A lone tyrosine sits among the charged helices and adjoining loops of this site on a bacterial VapC family toxin, part of a type II toxin-antitoxin system. The binder was a nanobody, numbered sequentially along its chain. All structures and outcomes were computed, so experiments might show different effects on binding.

Target: MIVLDASAAIDYLVDGGERGDWVRERLPRGAGLAAPHVIDLEVVSGLRRLLACADVTRRQAENGLTDFGELHLTRYPMTIFLDRIWRLRTMLTPYDAAYVALGEALGSPLLTTDARLQAHGHRAAIVAFPG

Starting nanobody: DVQLVESGGGSVQAGGSLRLSCAASGRKISHLTVAWFRQAPGKEREFVVAIRLTLDTTSYADSVKGRFTISVDNAKDTVYLQMNSLKPEDTAVYYCAARIGISVREESMDYWGLGTQVTVSS

This is the structural model for those sequences.
């Protein structure tokens, strides 16, 4: 089981370069992917931003969204984590804290291409793109 | 930029076997989804099989399930299609296609080989 954050999901789906390839090397074979439900909106928002900035084409964004819908991902509601998310508020945004809280609860590493999630003050194992 | 080269096509009698190869260059095959499509004379191109190498999952068309097996040699960046118990209905040009991503739909494929002919006589 690996917790997949939105940055890693987006890079896996649409980045043909180093960041996306790094994620592709680390997706679990046979082990599951997990995320907070909010990942769905974060992925749509990220693809919209990339399209608006012309970092992806419309075809790439639409293919990415289709691929995301085909990705086998166990989604978790965040209500049971609200207390933990609140306790992390001085170190992380609530969006980032949701992924961290899930990783702590599942005892699972969090795969990210955003190095800021390596912040101290939590017990989630972070696997982050080094660059 | 990815290039795909098919090989292994030919003629065989019904009940026989052939193995097709699709060699990729320009990118590690382990980062790709690779699919085989086929087009018989007078028909539209149809899906045969795919392997999503990032997820290690496969999908087979119902018409070939149990008879065809897809496999990979990552060191050679090559995907193989073992075709057993061949029928005249399997006669077609077989195309290797690939993309970054998961969907195996024909319109989602980014790279295409030139195709290899398979002929199955009764």
């Amino acid at each position: 089981m690996i917790v997949l954050d939105a940055s890693a999901a987006i890079d896996y789906l649409v980045d043909g370069g180093e960041r996306g390839d790094w994620v592709r090397e680390r997706l679990p074979r046979g082990a599951g992917l997990a995320a907070p439900h909010v990942i769905d909106l974060e992925v749509v928002s990220g693809l919209r931003r990339l399209l608006a900035c012309a970092d992806v084409t419309r075809r790439q964004a639409e293919n990415g969204l289709t691929d995301f819908g085909e990705l086998h991902l166990t989604r978790y509601p965040m209500t049971i984590f609200l207390d933990r998310i609140w306790r992390l508020r001085t170190m992380l945004t609530p969006y980032d804290a949701a992924y961290v809280a899930l990783g702590e609860a599942l005892g699972s590493p969090l795969l990210t291409t955003d190095a800021r999630l390596q912040a101290h003050g939590h017990r989630a194992a972070i696997v982050a793109f080094p660059g | 930029d990815v290039q795909l080269v098919e090989s292994g096509g030919g003629s065989v009698q019904a009940g026989g076997s052939l193995r097709l190869s699709c060699a990729a260059s320009g990118r590690k095959i382990s980062h790709l989804t690779v699919a085989w499509f086929r087009q018989a004379p007078g028909k539209e191109r149809e899906f045969v099989v795919a392997i999503r190498l990032t997820l290690d999952t496969t999908s087979y068309a119902d018409s070939v399930k149990g008879r065809f097996t897809i496999s990979v040699d990552n060191a050679k960046d090559t995907v193989y299609l073992q075709m057993n118990s061949l029928k005249p209905e399997d006669t077609a040009v077989y195309y290797c296609a690939a993309r970054i991503g998961i969907s195996v739909r024909e319109e989602s494929m980014d790279y295409w080989g030139l195709g290899t002919q398979v002929t199955v006589s009764s």

At the start, the nanobody's CDR1 faced target Asp21, Arg24 and Glu25. CDR2 touched target Tyr12 and Arg29, while CDR3 reached Tyr12, Arg59, Asp67 and Leu71.

## Trial 1

L53N in CDR2 and I100L in CDR3 gave a better predicted binder. Binder Leu53 had hydrogen-bonded through its backbone to target Arg29, whereas asparagine found no lasting partner. Binder Ile100 had only grazed the target, but leucine settled against Arg24. Its different branching may suit that arginine's hydrocarbon stem, although neither mutation was tested alone. Both entered the working design.

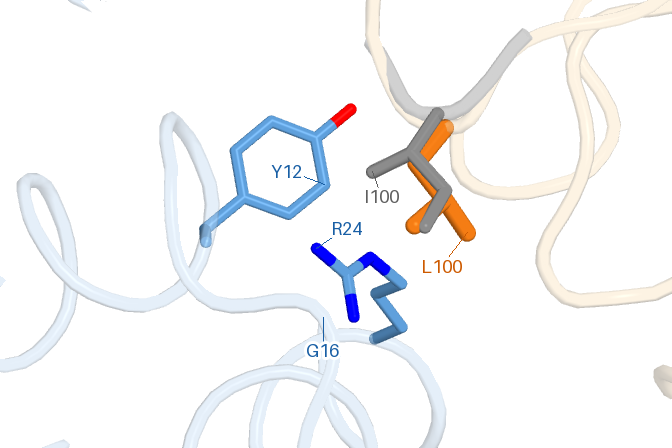
I100L near target Tyr12, Gly16 and Arg24, with the old side chain gray, the new one orange and target residues blue. In every panel, a dashed line is a polar contact in that particular model; the description keeps to bonds found in a majority of the models.

## Trial 2

With R99K and S103Q in CDR3, the modelled interaction became much weaker. Lysine preserved binder Arg99's salt bridge to target Asp67. Glutamine kept Ser103's backbone hydrogen bond to that aspartate and added contacts with target Asn63, Thr66 and Asp67. These richer contacts did not explain the decline, and the pair was dropped.

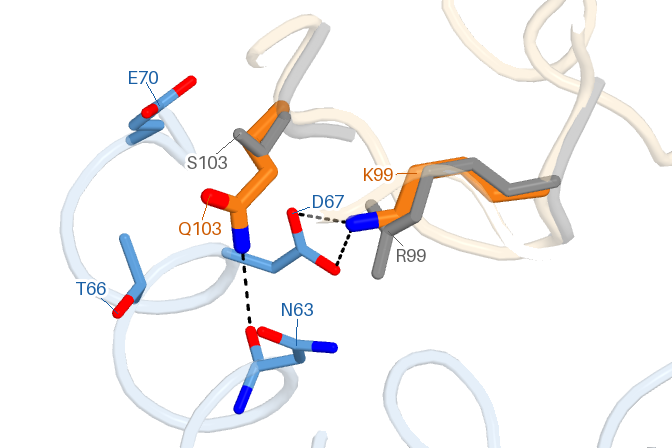
S103Q and R99K beside target Asn63, Thr66, Asp67 and Glu70.

## Trial 3

L55S in CDR2 and G101R in CDR3 ranked far worse. Binder Leu55 had rested on target Leu71, and Gly101 had skimmed Asp67. The variant could not be placed reliably, leaving its contacts unknown. Lost hydrophobic contact or crowding where glycine had been were both possible causes. Neither mutation was kept.

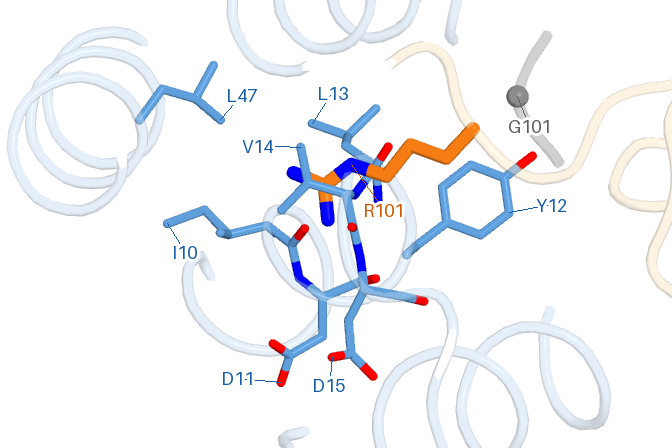
G101R, with the variant laid onto the earlier design's pose, near target Asp11, Tyr12, Leu13 and Asp15.

## Trial 4

The combination of T54R in CDR2 and R99K was predicted to be severely damaging and was discarded. Binder Thr54 had hydrogen-bonded to target Tyr12 and nestled against both it and Arg24. Arginine touched Arg24 and bonded to its backbone but abandoned the tyrosine. Binder Ile102 also left Tyr12, and Leu55 left target Leu71. Lys99 still paired with target Asp67, so the disruption around Tyr12 looked the likelier cause.

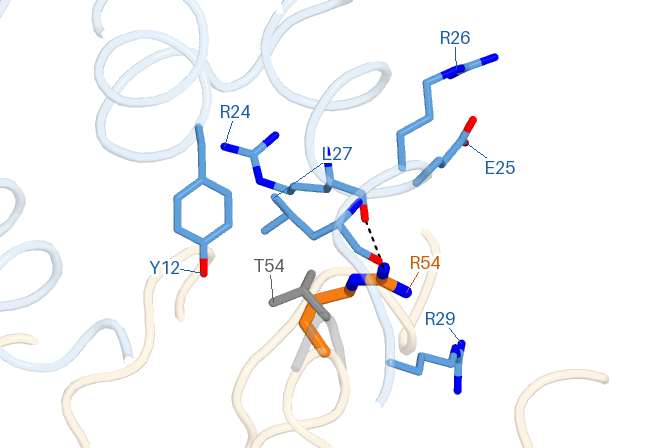
T54R among target Tyr12, Arg24, Glu25, Leu27 and Arg29.

## Trial 5

H31K in CDR1 and L55K in CDR2 made a far poorer predicted binder, and the working design stood. Binder His31 had hydrogen-bonded to target Asp21 and Glu25 while lying against Arg24. No trustworthy pose emerged for the variant. Lysine might complement those acids in charge yet miss the ring's fit, and at position 55 it was an unlikely partner for hydrophobic target Leu71.

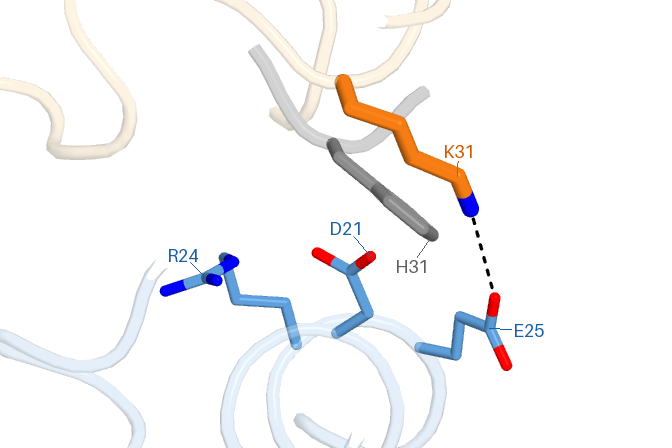
H31K beside target Asp21, Arg24 and Glu25.

## Trial 6

The modelled interface deteriorated with L55V in CDR2 and S103G in CDR3. Valine, shorter than binder Leu55, only brushed target Leu71 and Tyr12. Gly103 retained the backbone bond to target Asp67, while binder Ile102 exchanged its contact with Tyr12 for one with Glu70. Looser hydrophobic packing was a plausible cause, and both mutations were set aside.

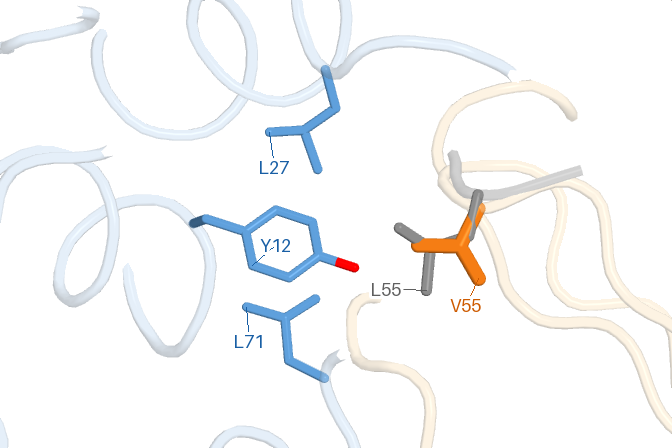
L55V near target Tyr12, Leu27 and Leu71.

## Trial 7

R52V in CDR2 and S108M in CDR3 strengthened the modelled interaction. Binder Arg52 had hardly reached target Glu70, and valine made similarly faint contact with Tyr12. Methionine gave up Ser108's backbone bond to target Arg59 but lay against Asn63 and Thr66, and binder Ser103 gained a hydrogen bond to Glu70. The flexible methionine may have covered more of the helix surface, though its contribution was not isolated. Both mutations joined the working design.

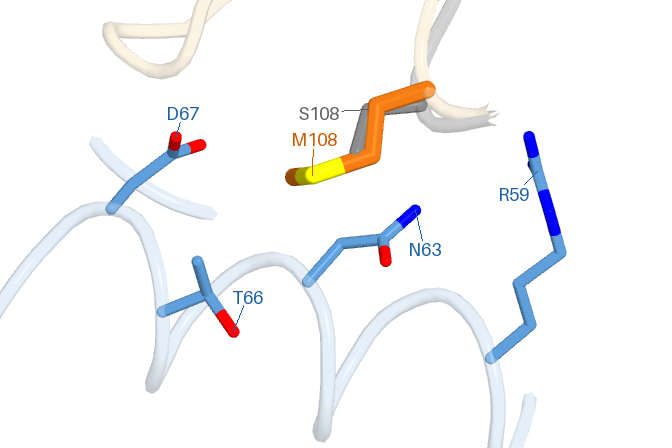
S108M alongside target Arg59, Asn63, Thr66 and Asp67.

## Trial 8

V52F and T54I, both in CDR2, ranked much worse and were not adopted. Binder Phe52 formed a backbone bond to target Arg29. Ile54, lacking threonine's hydroxyl, moved from target Tyr12 and Arg24 to Leu27, Leu33 and Leu71. Binder Asn53 took over the bond to Tyr12, but Leu55 lost target Leu71 and Glu107 lost Arg59. The new hydrophobic contacts apparently did not offset this rearrangement.

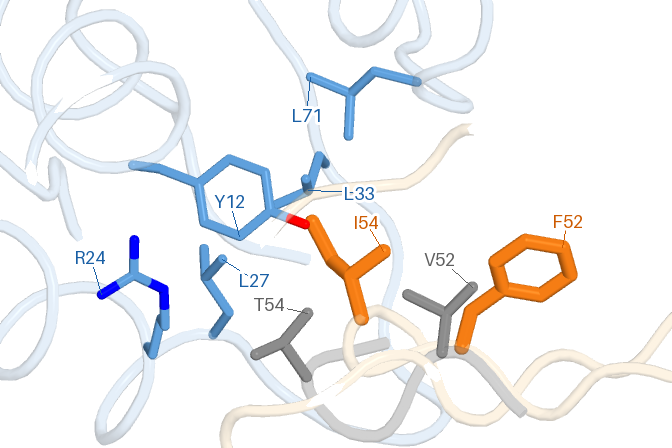
T54I and V52F with target Tyr12, Arg24, Leu27, Leu33 and Leu71.

## Trial 9

Predicted binding fell sharply with R27S in CDR1 and G101P in CDR3, so neither was retained. Binder Arg27 had formed a salt bridge with target Asp21 and a hydrogen bond to the Gly16 backbone. The variant's pose was too uncertain to read. Serine lacks arginine's reach and charge, and proline could have restricted the loop near target Asp67.

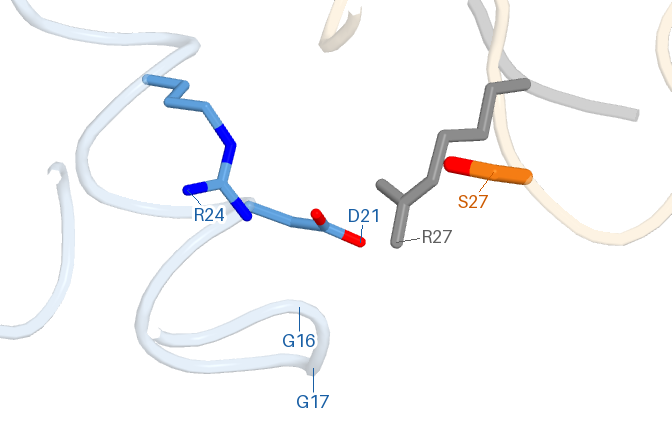
R27S near target Gly16, Gly17, Asp21 and Arg24.

## Trial 10

R99Q and M108R in CDR3 caused the modelled interface to deteriorate greatly. Neutral Gln99 lost the salt bridge to target Asp67. Binder Arg108 formed one instead, keeping contact with target Asn63 but not Thr66. The backbone bonds from binder Ile102 and Ser103 to Asp67 also vanished, suggesting that the relocated charge could not hold the loop in the same way. The pair was rejected.

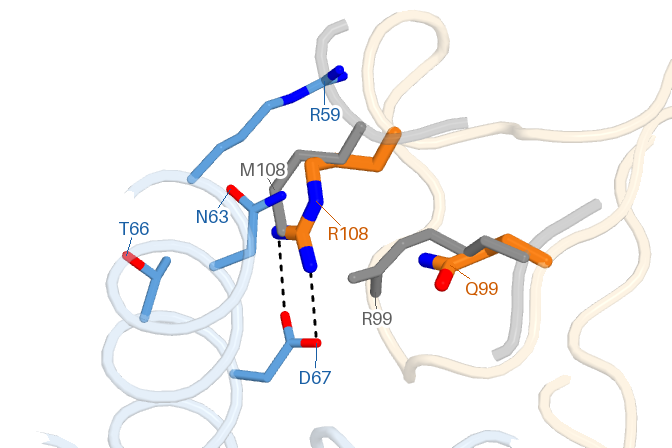
M108R and R99Q facing target Arg59, Asn63, Thr66 and Asp67.

## Trial 11

A much poorer predicted binder resulted from L100F and I102M in CDR3, and neither was carried forward. Binder Phe100 still lay on target Arg24, and Met102 reproduced isoleucine's contacts with Tyr12, Asp67 and Leu71. Only binder Leu55's contact with Leu71 disappeared. Side-chain shape may have mattered, but the contacts explained little of so large a drop.

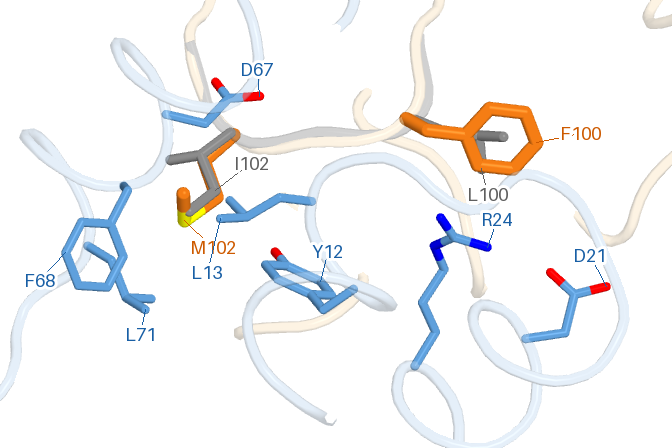
I102M and L100F among target Tyr12, Arg24, Asp67 and Leu71.

## Trial 12

L55K in CDR2 with I102L in CDR3 was predicted to be highly damaging. Binder Lys55 left target Leu71 for a hydrogen bond to the Pro28 backbone. Leu102 kept isoleucine's contacts and added target Glu70, while binder His31 lost its bond to Asp21. As in the other poorer variants at position 55, removing leucine may have cost hydrophobic contact. The working design was unchanged.

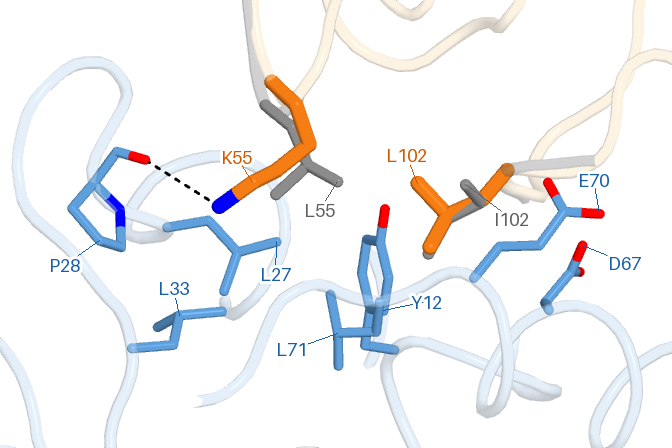
I102L and L55K near target Tyr12, Pro28, Asp67, Glu70 and Leu71.

## Trial 13

D56Y in CDR2 and S103A in CDR3 were predicted to be tolerated, ranking about level with the working design, which stayed in place. Tyrosine traded binder Asp56's salt bridge with target Arg29 for packing against Pro28 and Arg29. Ala103 lost the hydrogen bond to target Glu70 but kept the backbone bond to Asp67. Either the lost interactions mattered little or the new packing compensated.

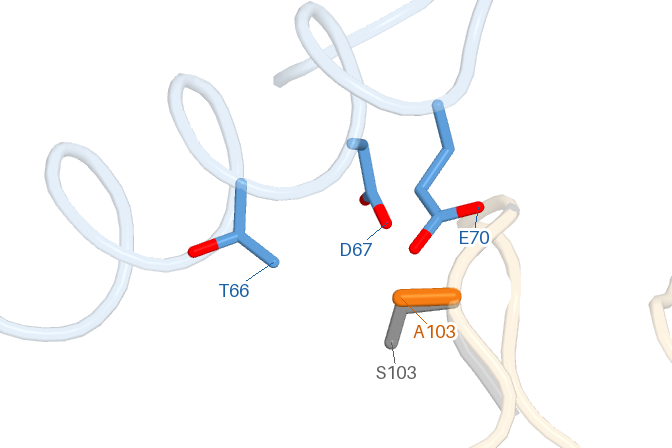
S103A beside target Thr66, Asp67 and Glu70.

## Trial 14

The modelled interaction weakened greatly with H31S in CDR1 and S103Y in CDR3, and both were dropped. Binder Ser31 lost histidine's bonds to target Asp21 and Glu25, and Lys28 lost its salt bridge to Glu25. Tyr103 lay against target Thr66 and Glu70, keeping the Asp67 backbone bond but not the bond to Glu70. Serine was probably too short to bridge the acids, though tyrosine's bulk may also have hurt.

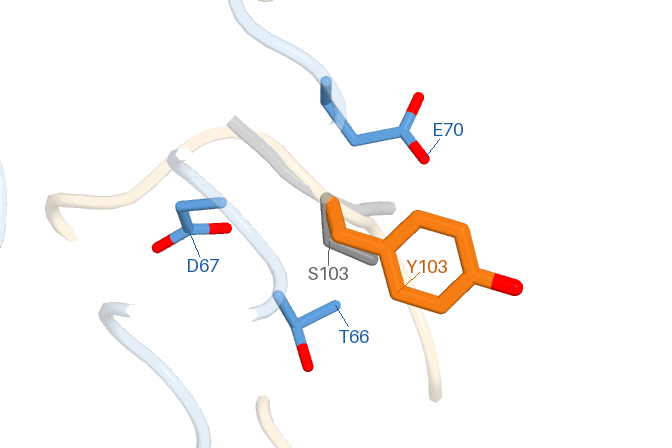
S103Y against target Thr66, Asp67 and Glu70.

## Trial 15

R27S in CDR1 and T54Y in CDR2 ranked far worse and were discarded. Binder Ser27 lost arginine's hold on target Gly16 and Asp21. Tyr54 preserved threonine's contacts and added target Leu27, but binder Lys28, His31 and Leu55 lost contacts with Glu25, Arg24 and Leu71, respectively. Either the missing arginine or the larger ring could have unsettled these loops.

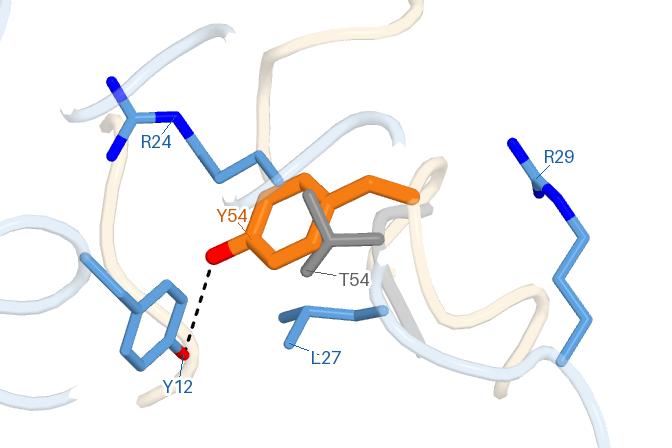
T54Y among target Tyr12, Arg24, Leu27 and Arg29.

## The final design

The best design came from trial 7 and carried R52V, L53N, I100L and S108M. It ranked far better than the start, with a confidently predicted interface.

Final nanobody: DVQLVESGGGSVQAGGSLRLSCAASGRKISHLTVAWFRQAPGKEREFVVAIVNTLDTTSYADSVKGRFTISVDNAKDTVYLQMNSLKPEDTAVYYCAARLGISVREEMMDYWGLGTQVTVSS

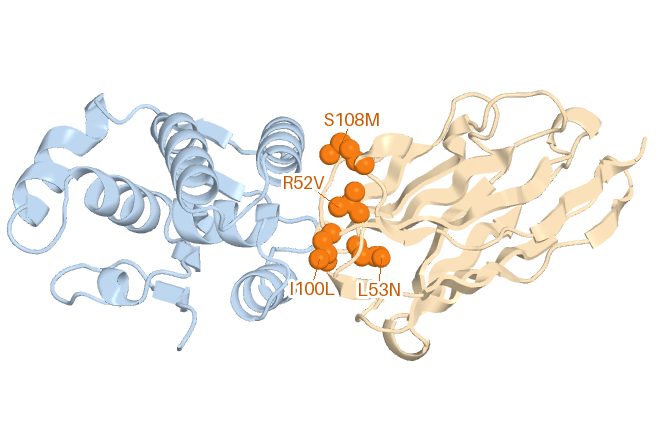
The final complex, with the target pale blue, the binder pale orange and side chains differing from the start as orange spheres.

## What the target wants

Because mutations came in pairs, preferences at single positions remained inferences. Around target Tyr12 and Leu71, the predictions favored a small hydroxyl-bearing threonine at binder position 54, with hydrophobic Leu55 and Ile102. Target Asp21 and Glu25 were best served by the binder's basic Arg27 and Lys28 and its hydrogen-bonding His31.

At target Asp67, the predictions favored binder Arg99 and backbone bonds from positions 102 and 103, with a small serine or alanine at 103. Nonpolar Leu100 and Met108 suited target Arg24 and the Asn63 and Thr66 surface, respectively, while position 56 appeared more permissive.

The predictions argued against larger residues at binder positions 54 and 103, shortening Arg27 or His31, and replacing Leu55, Arg99 or Gly101. Even conservative swaps at Ile102 appeared only in much poorer variants, and extra contacts alone did not ensure stronger predicted binding.